The target is a PIN domain-containing protein from Actinomycetes, possibly one domain of a longer chain. Its site spans helices, loops and a short stretch of strand, where an acidic loop and scattered arginines accompany hydrophobic side chains.

Target sequence: MLLDTHALLWLATDDDRLGPRSRARIAEAPRVHYSAVSISEIVIKHMLGRIDLPGGDRFPEVFAQMGLVELPFTSRHANALREEPELARRDPFDRFVLAQSFADGMPLLSADRALLELGRTWVHDARA

The binder is a nanobody that starts as: QVQLVESGGGLVQPGGSLRLSCAASGRDFSYLVMNWVRQPPGKGLEWVSGISPKGKYKTYADSVEGRFTIIRDNDKKMVYLQMTSLKTEDTAVYYCAKGLRGYTILDGGYEGQGTQVTVSS

Folding the sequences together gives this model.
């Protein structure tokens, strides 16, 4: 199972925007992944003054300590962006995470409306 | 790194109560999911209860739901397991563990010696 950046942050901060069905999915999954792309998104938002780093100077190690597994971003993941041409003008971070979930055959928990509106069977609403 | 020390176990009669404590160290405790797991005599580890990083969300194994309560105090870096209506089946070594439920069972997120709970007449 792969988390998008919002689901990852909501898990780490007990945010109730991460819905009860999604919390049950995370609790029952044998492996829960976060993307290296999400680390980049968090760092950029932090540099812009928009968020604090989860774990402070333990960032990003705190996610591994939570028991999450990092998913590296590879050229195979990048090439999978071709599968969703209608997203070409969207913010790249969400597109990259979707491409990883497709290429690796992982269920994705996402809060992004554009991703959810694609109607992919393996993309689940993080708010549910 | 988070280090974990369990305490509060003992011998109790069926129907009795105990409160287990877990003292944690480390700066990132408030970002961790915390769990209690147990190992009954001659058996493998089983998951008992989990609590979200800020304590807002709590989960329980079916066998303990309604009898056990997990609590955390992030200021004191403590996790507790309040046990009531204890049964002989609750006899086990109890461990405090960090991380998601799947990680705890599969990859061994526990580090302490555990605390023995014995429920016997």
């Amino acid at each position: 199972m792969l988390l998008d950046t919002h689901a990852l942050l909501w898990l780490a901060t007990d945010d109730d925007r991460l819905g009860p069905r999604s919390r049950a999915r995370i609790a029952e999954a044998p492996r829960v992944h976060y993307s290296a792309v999400s680390i980049s998104e968090i760092v950029i938002k932090h540099m812009l003054g928009r968020i604090d780093l989860p774990g402070g100077d333990r960032f990003p190690e705190v996610f591994a300590q939570m028991g999450l597994v990092e998913l590296p971003f590879t050229s195979r993941h990048a090439n999978a962006l071709r599968e969703e041409p209608e997203l070409a003008r969207r913010d790249p971070f969400d597109r990259f995470v979707l491409a990883q979930s497709f290429a690796d055959g992982m269920p994705l928990l996402s809060a992004d409306r554009a991703l959810l509106e694609l109607g992919r069977t393996w993309v689940h609403d993080a708010r549910a | 790194q988070v280090q974990l020390v369990e305490s509060g176990g003992g011998l109790v009669q069926p129907g009795g109560s105990l409160r287990l404590s877990c003292a944690a160290s480390g700066r990132d405790f408030s970002y961790l999911v915390m769990n209690w797991v147990r190992q009954p005599p001659g058996k493998g580890l089983e998951w008992v209860s989990g609590i979200s990083p800020k304590g807002k969300y709590k989960t329980y194994a079916d066998s303990v739901e309604g009898r056990f309560t997990i609590i955390r105090d992030n200021d004191k870096k403590m996790v507790y397991l309040q046990m009531t209506s204890l049964k002989t089946e609750d006899t086990a070594v109890y461990y405090c563990a960090k991380g998601l439920r799947g990680y705890t069972i599969l990859d061994g997120g526990y580090e302490g010696q555990g605390t023995q709970v014995t429920v016997s007449s």

Numbering is sequential along each chain, without an antibody scheme. All structures and outcomes here are computed, so treat them as plausible estimates and not as measurements.

In the starting model, the binder's CDR1 loop puts Asp28 against target Arg58 and Gln65, and Tyr31 against target Pro54, Gly55 and Val62. CDR2 holds target Asp14 through Ser52 and the backbone of residues 54 to 56. In CDR3, Leu100 lies on target Ile26, Val32 and Leu68. Each candidate is made from the best design so far, called the parent, and compared with it.

Computationally, the first candidate, carrying Y31H, S52H and K54R, binds far less favorably than the parent. It has no reliable placement on the target, so its contacts cannot be read. In the parent, binder Ser52 and Lys54 both engage target Asp14. A histidine may crowd that turn, though the change at Tyr31 could matter as much.

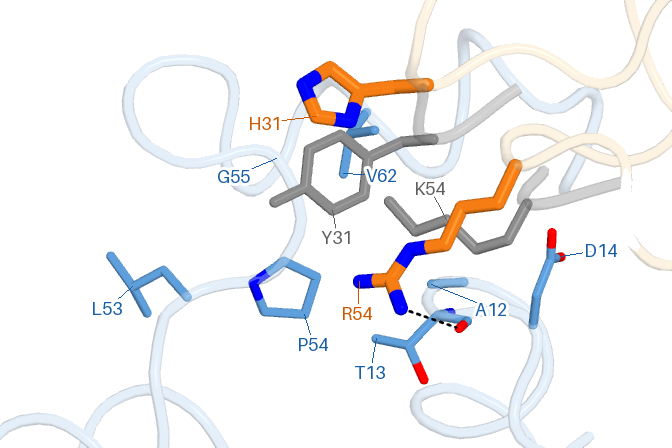
Y31H and K54R near target Asp14, Pro54 and Val62, with old side chains gray, new ones orange and target residues blue. Throughout, dashed lines are the polar contacts of just the one model drawn; only those that persist from model to model count as bonds in the text.

Introduced together, Y57F, Y103L and L106R give a lower predicted affinity. Binder Phe57 keeps the tyrosine's packing on target Asp14 and Arg23 and adds Asp15 and Asp16, while binder Leu103 still touches target Gly67. Binder Arg106 hydrogen-bonds to the backbone of target Pro30 but approaches target Arg31. Charge repulsion, or a nonpolar ring among aspartates, may outweigh the added contact.

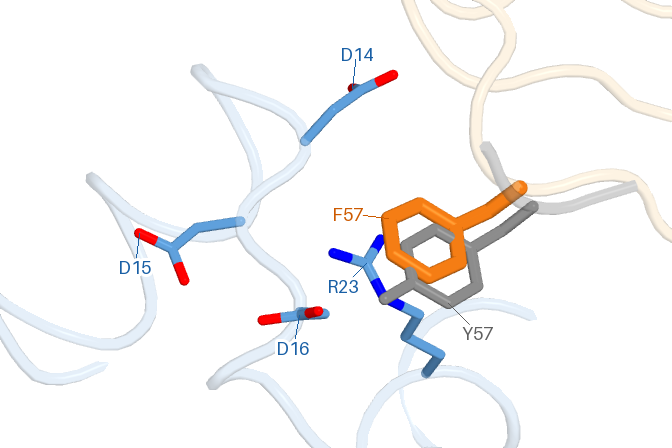
Y57F beside target Asp14, Asp15, Asp16 and Arg23.

Given P53A and R101G, modelled binding drops. Binder position 53 only grazes the target before and after, but Gly101 gives up the arginine's packing on target Ala27. Despite some new contacts elsewhere, neighboring Leu100 also loses target Val32 and its backbone hydrogen bond to target Met66. A flexible glycine may loosen this part of CDR3.

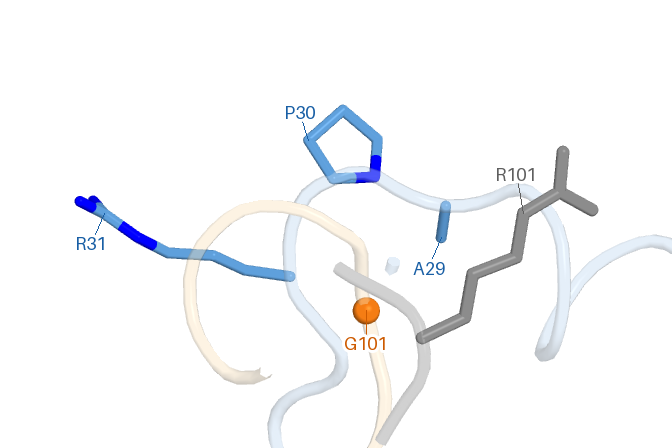
R101G near target Ala29, Pro30 and Arg31, with the old binder laid onto the new pose.

Next come L106I and D107S, and the candidate is predicted to bind about as tightly as the parent. Binder Ile106 rests on target Pro30 as leucine does, while Ser107 loses the aspartate's salt bridge to target Arg31. That bridge seems to be worth little, as is common when water competes for the charges. The parent is kept.

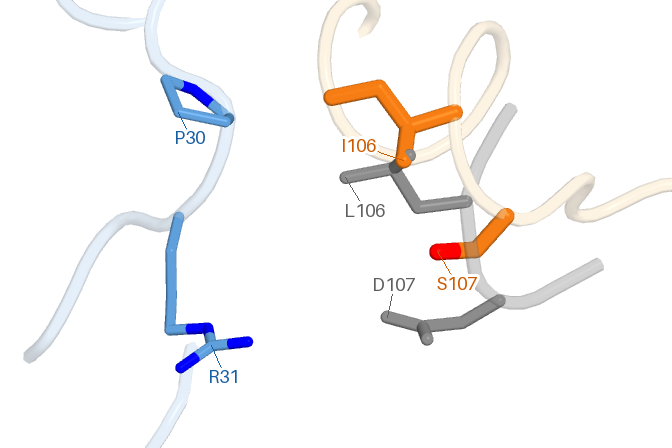
L106I and D107S beside target Pro30 and Arg31.

The candidate with D28W, K54G and Y57D is computed to bind much more weakly, with no dependable pose. It removes the hydrogen bond from binder Asp28 to target Gln65, along with side chains that cover target Asp14. An aspartate at binder position 57 would also face the target's acidic loop, where repulsion is likely.

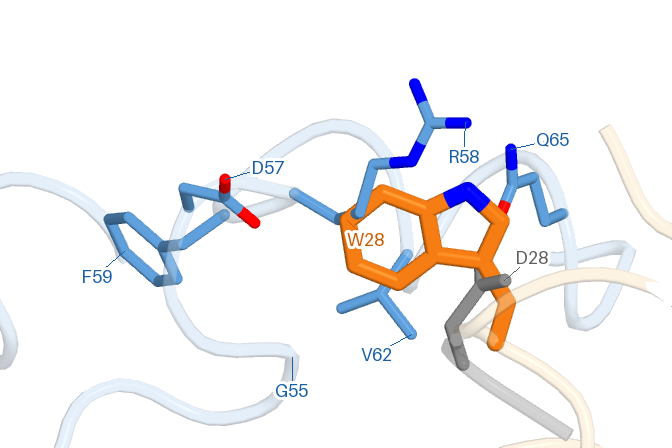
D28W near target Arg58, Val62 and Gln65, with the variant laid onto the earlier design's pose.

With Y57D and G102M introduced, expected affinity is severely compromised, and again no pose can be trusted. The parent's Gly102 only brushes target Ala27, Ala29 and Pro30, and methionine may fit poorly there. Since Y57D is shared with the previous candidate, suspicion falls on trading an aromatic ring for a negative charge beside target Asp14.

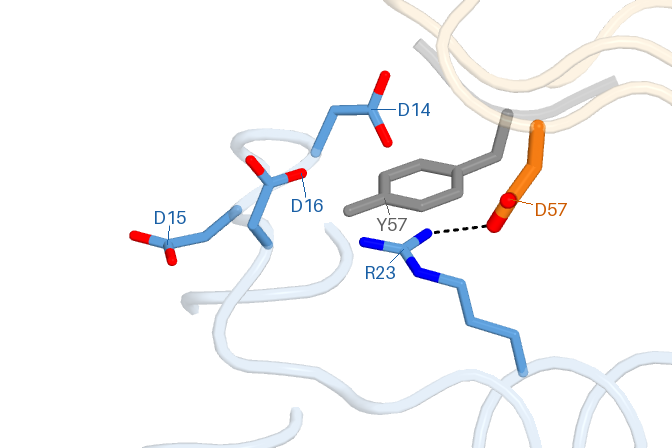
Y57D with target Asp14, Asp15, Asp16 and Arg23.

Predicted binding, given Y31W, L32Y and S52H, falls steeply, leaving the binder's placement uncertain. All of these substitutions enlarge side chains already touching the target: binder Tyr31 on the patch around target Val62, Leu32 on target Gln65, and Ser52 on target Asp14. Crowding is plausible, but it cannot be assigned to one position.

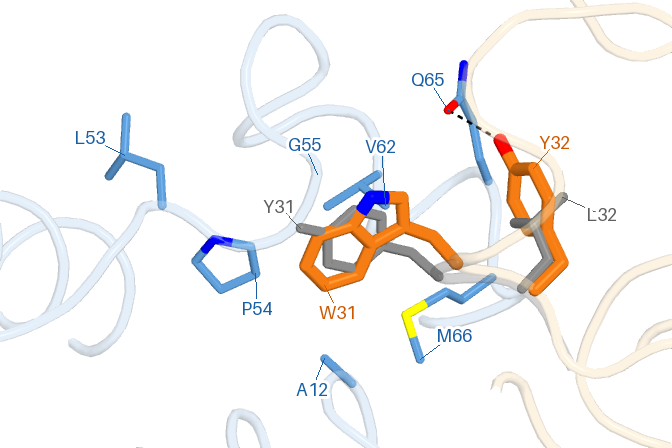
Y31W and L32Y near target Pro54, Val62, Gln65 and Met66.

The substitutions evaluated next are Y31L, Y57H and L100I, and the modelled binder is about as tight as the parent. Binder Leu31 keeps target Gly55 and Val62 but loses Pro54. Binder His57 hydrogen-bonds to target Asp16 and Arg23, while Ile100 exchanges target Ile26 for Gly67 and retains its backbone bond. New polar contacts may offset the loss of some CDR2 backbone bonds to target Asp14. The substitutions are not carried forward.

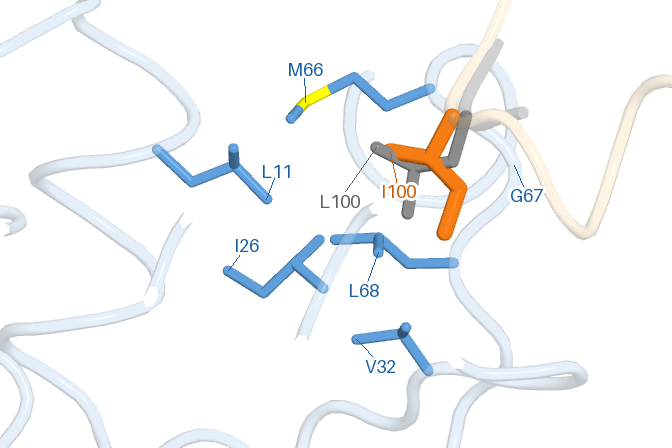
L100I among target Ile26, Val32, Met66, Gly67 and Leu68.

Computationally, the binder carrying L106R and G108A binds comparably to the parent, which stays. Binder Arg106 packs against target Pro30 as leucine does, and position 108 makes no lasting contact either way. Arginine's long aliphatic stem can stand in for leucine, and the nearness of target Arg31 appears tolerable here.

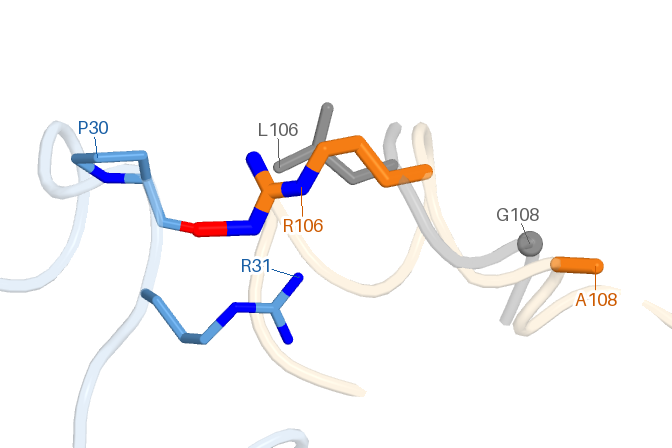
L106R and G108A with target Pro30 and Arg31.

Together, S52M, Y57F and Y103R sharply reduce the predicted affinity, and no credible complex emerges. Methionine cannot reproduce the hydrogen bond from binder Ser52 to target Asp14, and it needs more room. That fits the earlier candidates with S52H, although this one also alters the binder's rings on target Arg23 and Gly67.

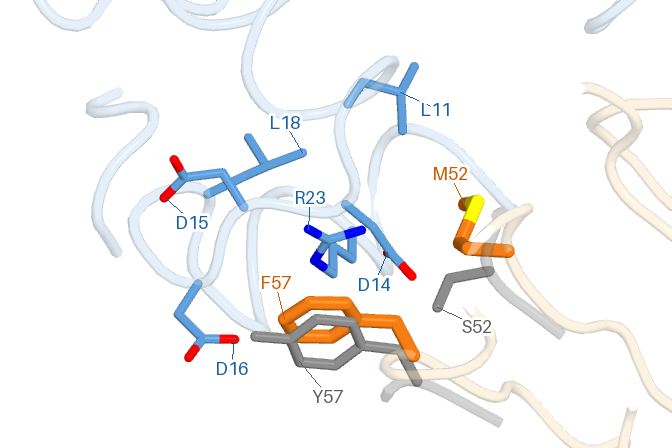
Y57F and S52M near target Asp14, Asp16 and Arg23.

Given D28T and G102E, computed binding rises. Binder Thr28 keeps the aspartate's contact with target Arg58 and its hydrogen bond to Gln65, and adds packing on target Val62, which suits threonine's methyl group. Binder Glu102 lies against target Glu28 and Ala29, where glycine hardly reaches, and CDR2 gains contact with target Ala12 and Thr13. Fuller packing may explain the gain, though neither substitution is tested alone. This candidate becomes the parent.

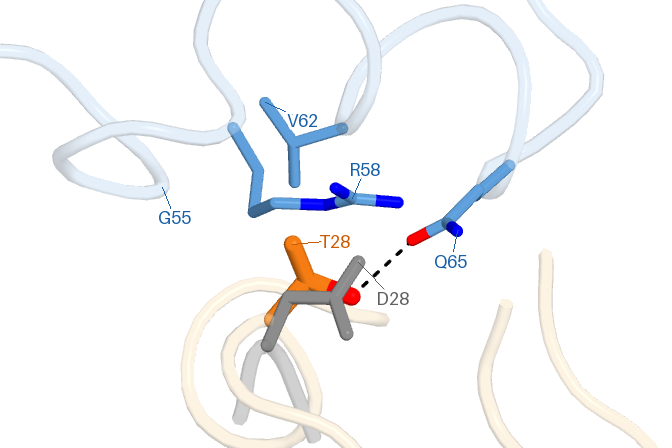
D28T beside target Gly55, Arg58, Val62 and Gln65.

Now S52I, K98Q and L100W are evaluated, and the result is a far looser binder in the prediction, without a settled pose. The parent's Lys98 only skims target Gln65, so the other changes are likelier causes. Isoleucine removes the hydroxyl that binds target Asp14, and tryptophan may be too large for the space among target Ile26, Val32, Met66 and Leu68.

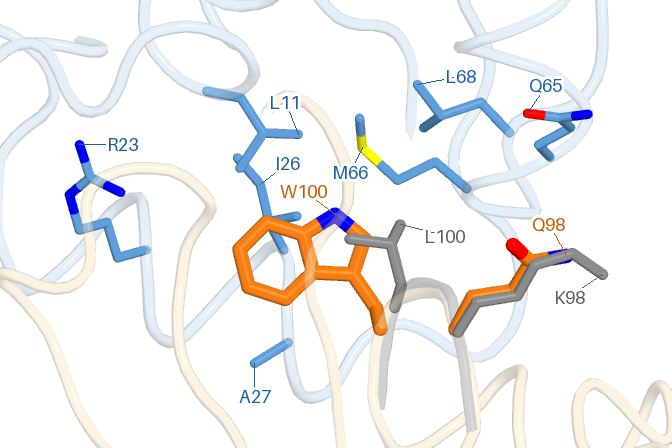
L100W and K98Q near target Ile26, Gln65, Met66 and Leu68, with the variant laid onto the earlier design's pose.

The candidate carrying S30G, L106R and D107G is computed to bind more favorably than the parent. Binder Arg106 replaces leucine's packing on target Pro30 with a hydrogen bond to its backbone. Binder positions 30 and 107 have no stable contact before or after, as the salt bridge from Asp107 is already absent in this parent. Since L106R has appeared before without benefit, the contacts do not fully explain the gain; the glycines may let the loops settle differently. All three substitutions are carried forward.

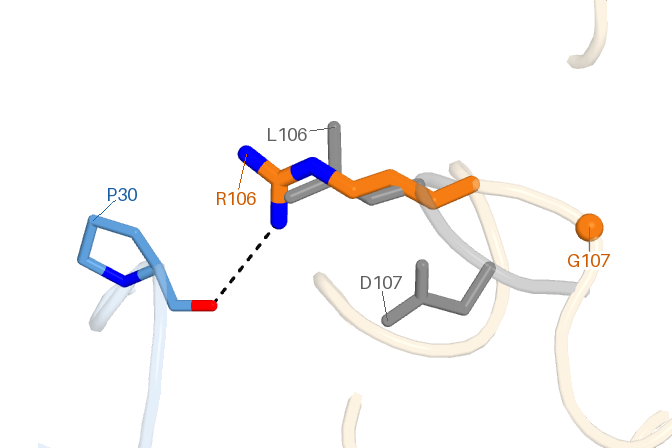
L106R and D107G with target Pro30.

Introduced into the binder, S52Q, R101G and Y103W leave the expected affinity greatly reduced and the pose unresolved. Glutamine can form hydrogen bonds, but is probably too long to meet target Asp14 as serine does. The binder also loses the arginine that rests on target Ala27 and takes a larger ring where Tyr103 meets target Met66 and Gly67.

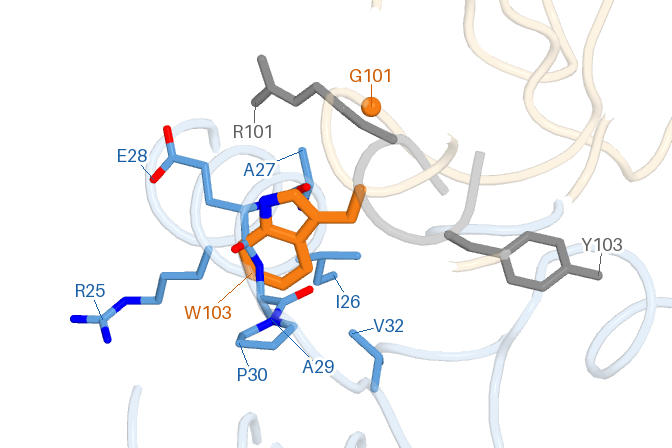
Y103W and R101G near target Ile26, Ala27 and Pro30, with the variant laid onto the earlier design's pose.

With L32W and K58P, modelled binding strengthens. Binder Trp32 packs against target Gln65, without the leucine's contact to Val62, while Pro58 has no persistent target contact and may stiffen the end of CDR2. Binder Tyr31 now reaches target Ala12 and hydrogen-bonds to the backbone of target Gly55. Binder Lys98 takes over from Thr28 in bonding to target Gln65, and Leu100 loses its backbone bond to target Met66. The benefit may therefore come from a reseating of the interface. This is the new parent.

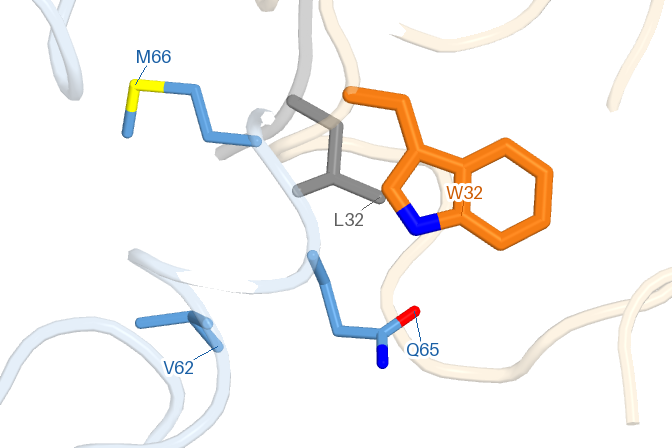
L32W beside target Val62, Gln65 and Met66.

The next pair is Y31A and Y57R, and the resulting binder is predicted to be much looser, with no convincing placement. Alanine cannot supply the packing or the hydrogen bond of binder Tyr31. Arginine at binder position 57 might seem suited to the acidic loop, but it replaces a ring that also lies on the positively charged target Arg23.

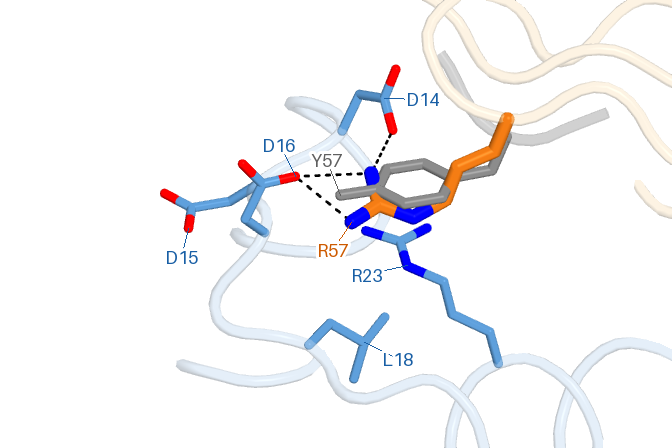
Y57R near target Asp14, Asp16, Leu18 and Arg23.

Computationally, the binder with Y57R and R101M compares very unfavorably with the parent. Binder Arg57 does form salt bridges with target Asp14 and Asp16, but sits against target Arg23. Binder Met101 extends its contact from target Ala27 to Arg23 and Ile26. Meanwhile, binder Gly55 loses its backbone bond to target Asp14, and target Gln65 loses the Trp32 packing and Lys98 hydrogen bond. The new salt bridges apparently cannot repay the repulsion and these losses.

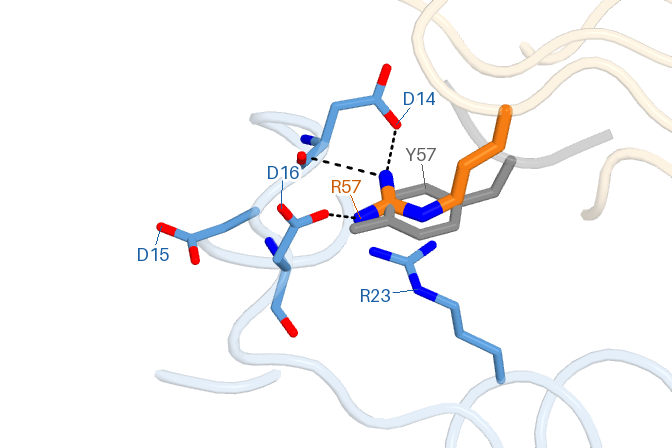
Y57R among target Asp14, Asp15, Asp16 and Arg23.

Once introduced, Y31F and W32F give a far lower predicted affinity. Binder Phe31 keeps the tyrosine's packing but loses the hydrogen bond to target Gly55. Binder Phe32 touches target Met66 as well as Gln65, while Thr28 loses its packing on that glutamine and Lys98 its hydrogen bond. The tyrosine hydroxyl may matter in this parent, but Leu31 is tolerated in an earlier one, and W32F could share the responsibility.

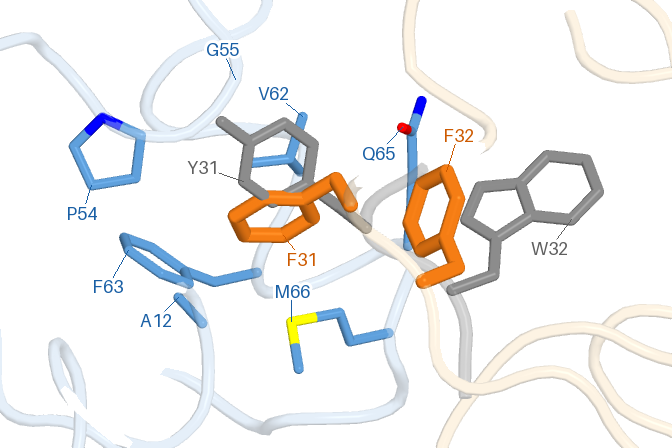
Y31F and W32F near target Ala12, Gly55, Val62 and Gln65.

The best design carries D28T, S30G, L32W, K58P, G102E, L106R and D107G. It is predicted to bind far better than the start, with a confidently modelled interface.

Final sequence: QVQLVESGGGLVQPGGSLRLSCAASGRTFGYWVMNWVRQPPGKGLEWVSGISPKGKYPTYADSVEGRFTIIRDNDKKMVYLQMTSLKTEDTAVYYCAKGLREYTIRGGGYEGQGTQVTVSS

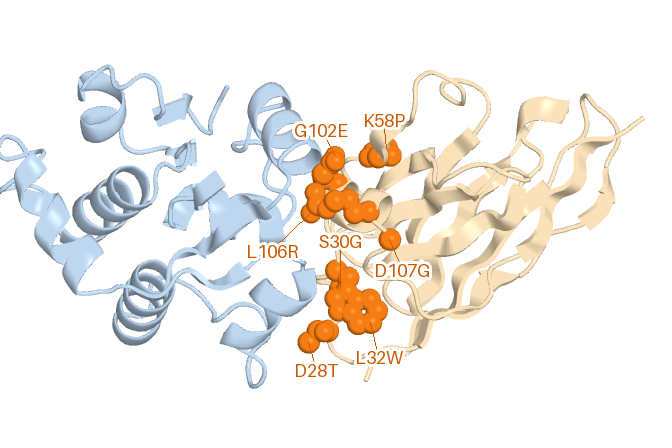
The whole final complex, with the target pale blue, the binder pale orange and side chains that differ from the start as orange spheres.

The predictions favor a binder that engages this target with all three loops, although grouped substitutions make each positional preference an inference. In CDR2, they favor a small Ser52 that joins the loop backbone in holding target Asp14, and a polar ring at position 57, tyrosine or perhaps histidine, between target Asp16 and Arg23. In CDR1, they favor Thr28, Tyr31 and Trp32 across target Gly55, Val62 and Gln65. In CDR3, they favor a medium aliphatic residue at 100 against target Val32, Arg101 on target Ala27, and Glu102 and Arg106 around target Pro30, while a salt bridge from position 107 appears dispensable. They argue against enlarging binder Ser52, placing either charge at 57, cutting 31 to alanine or 101 to glycine, and putting tryptophan at 100.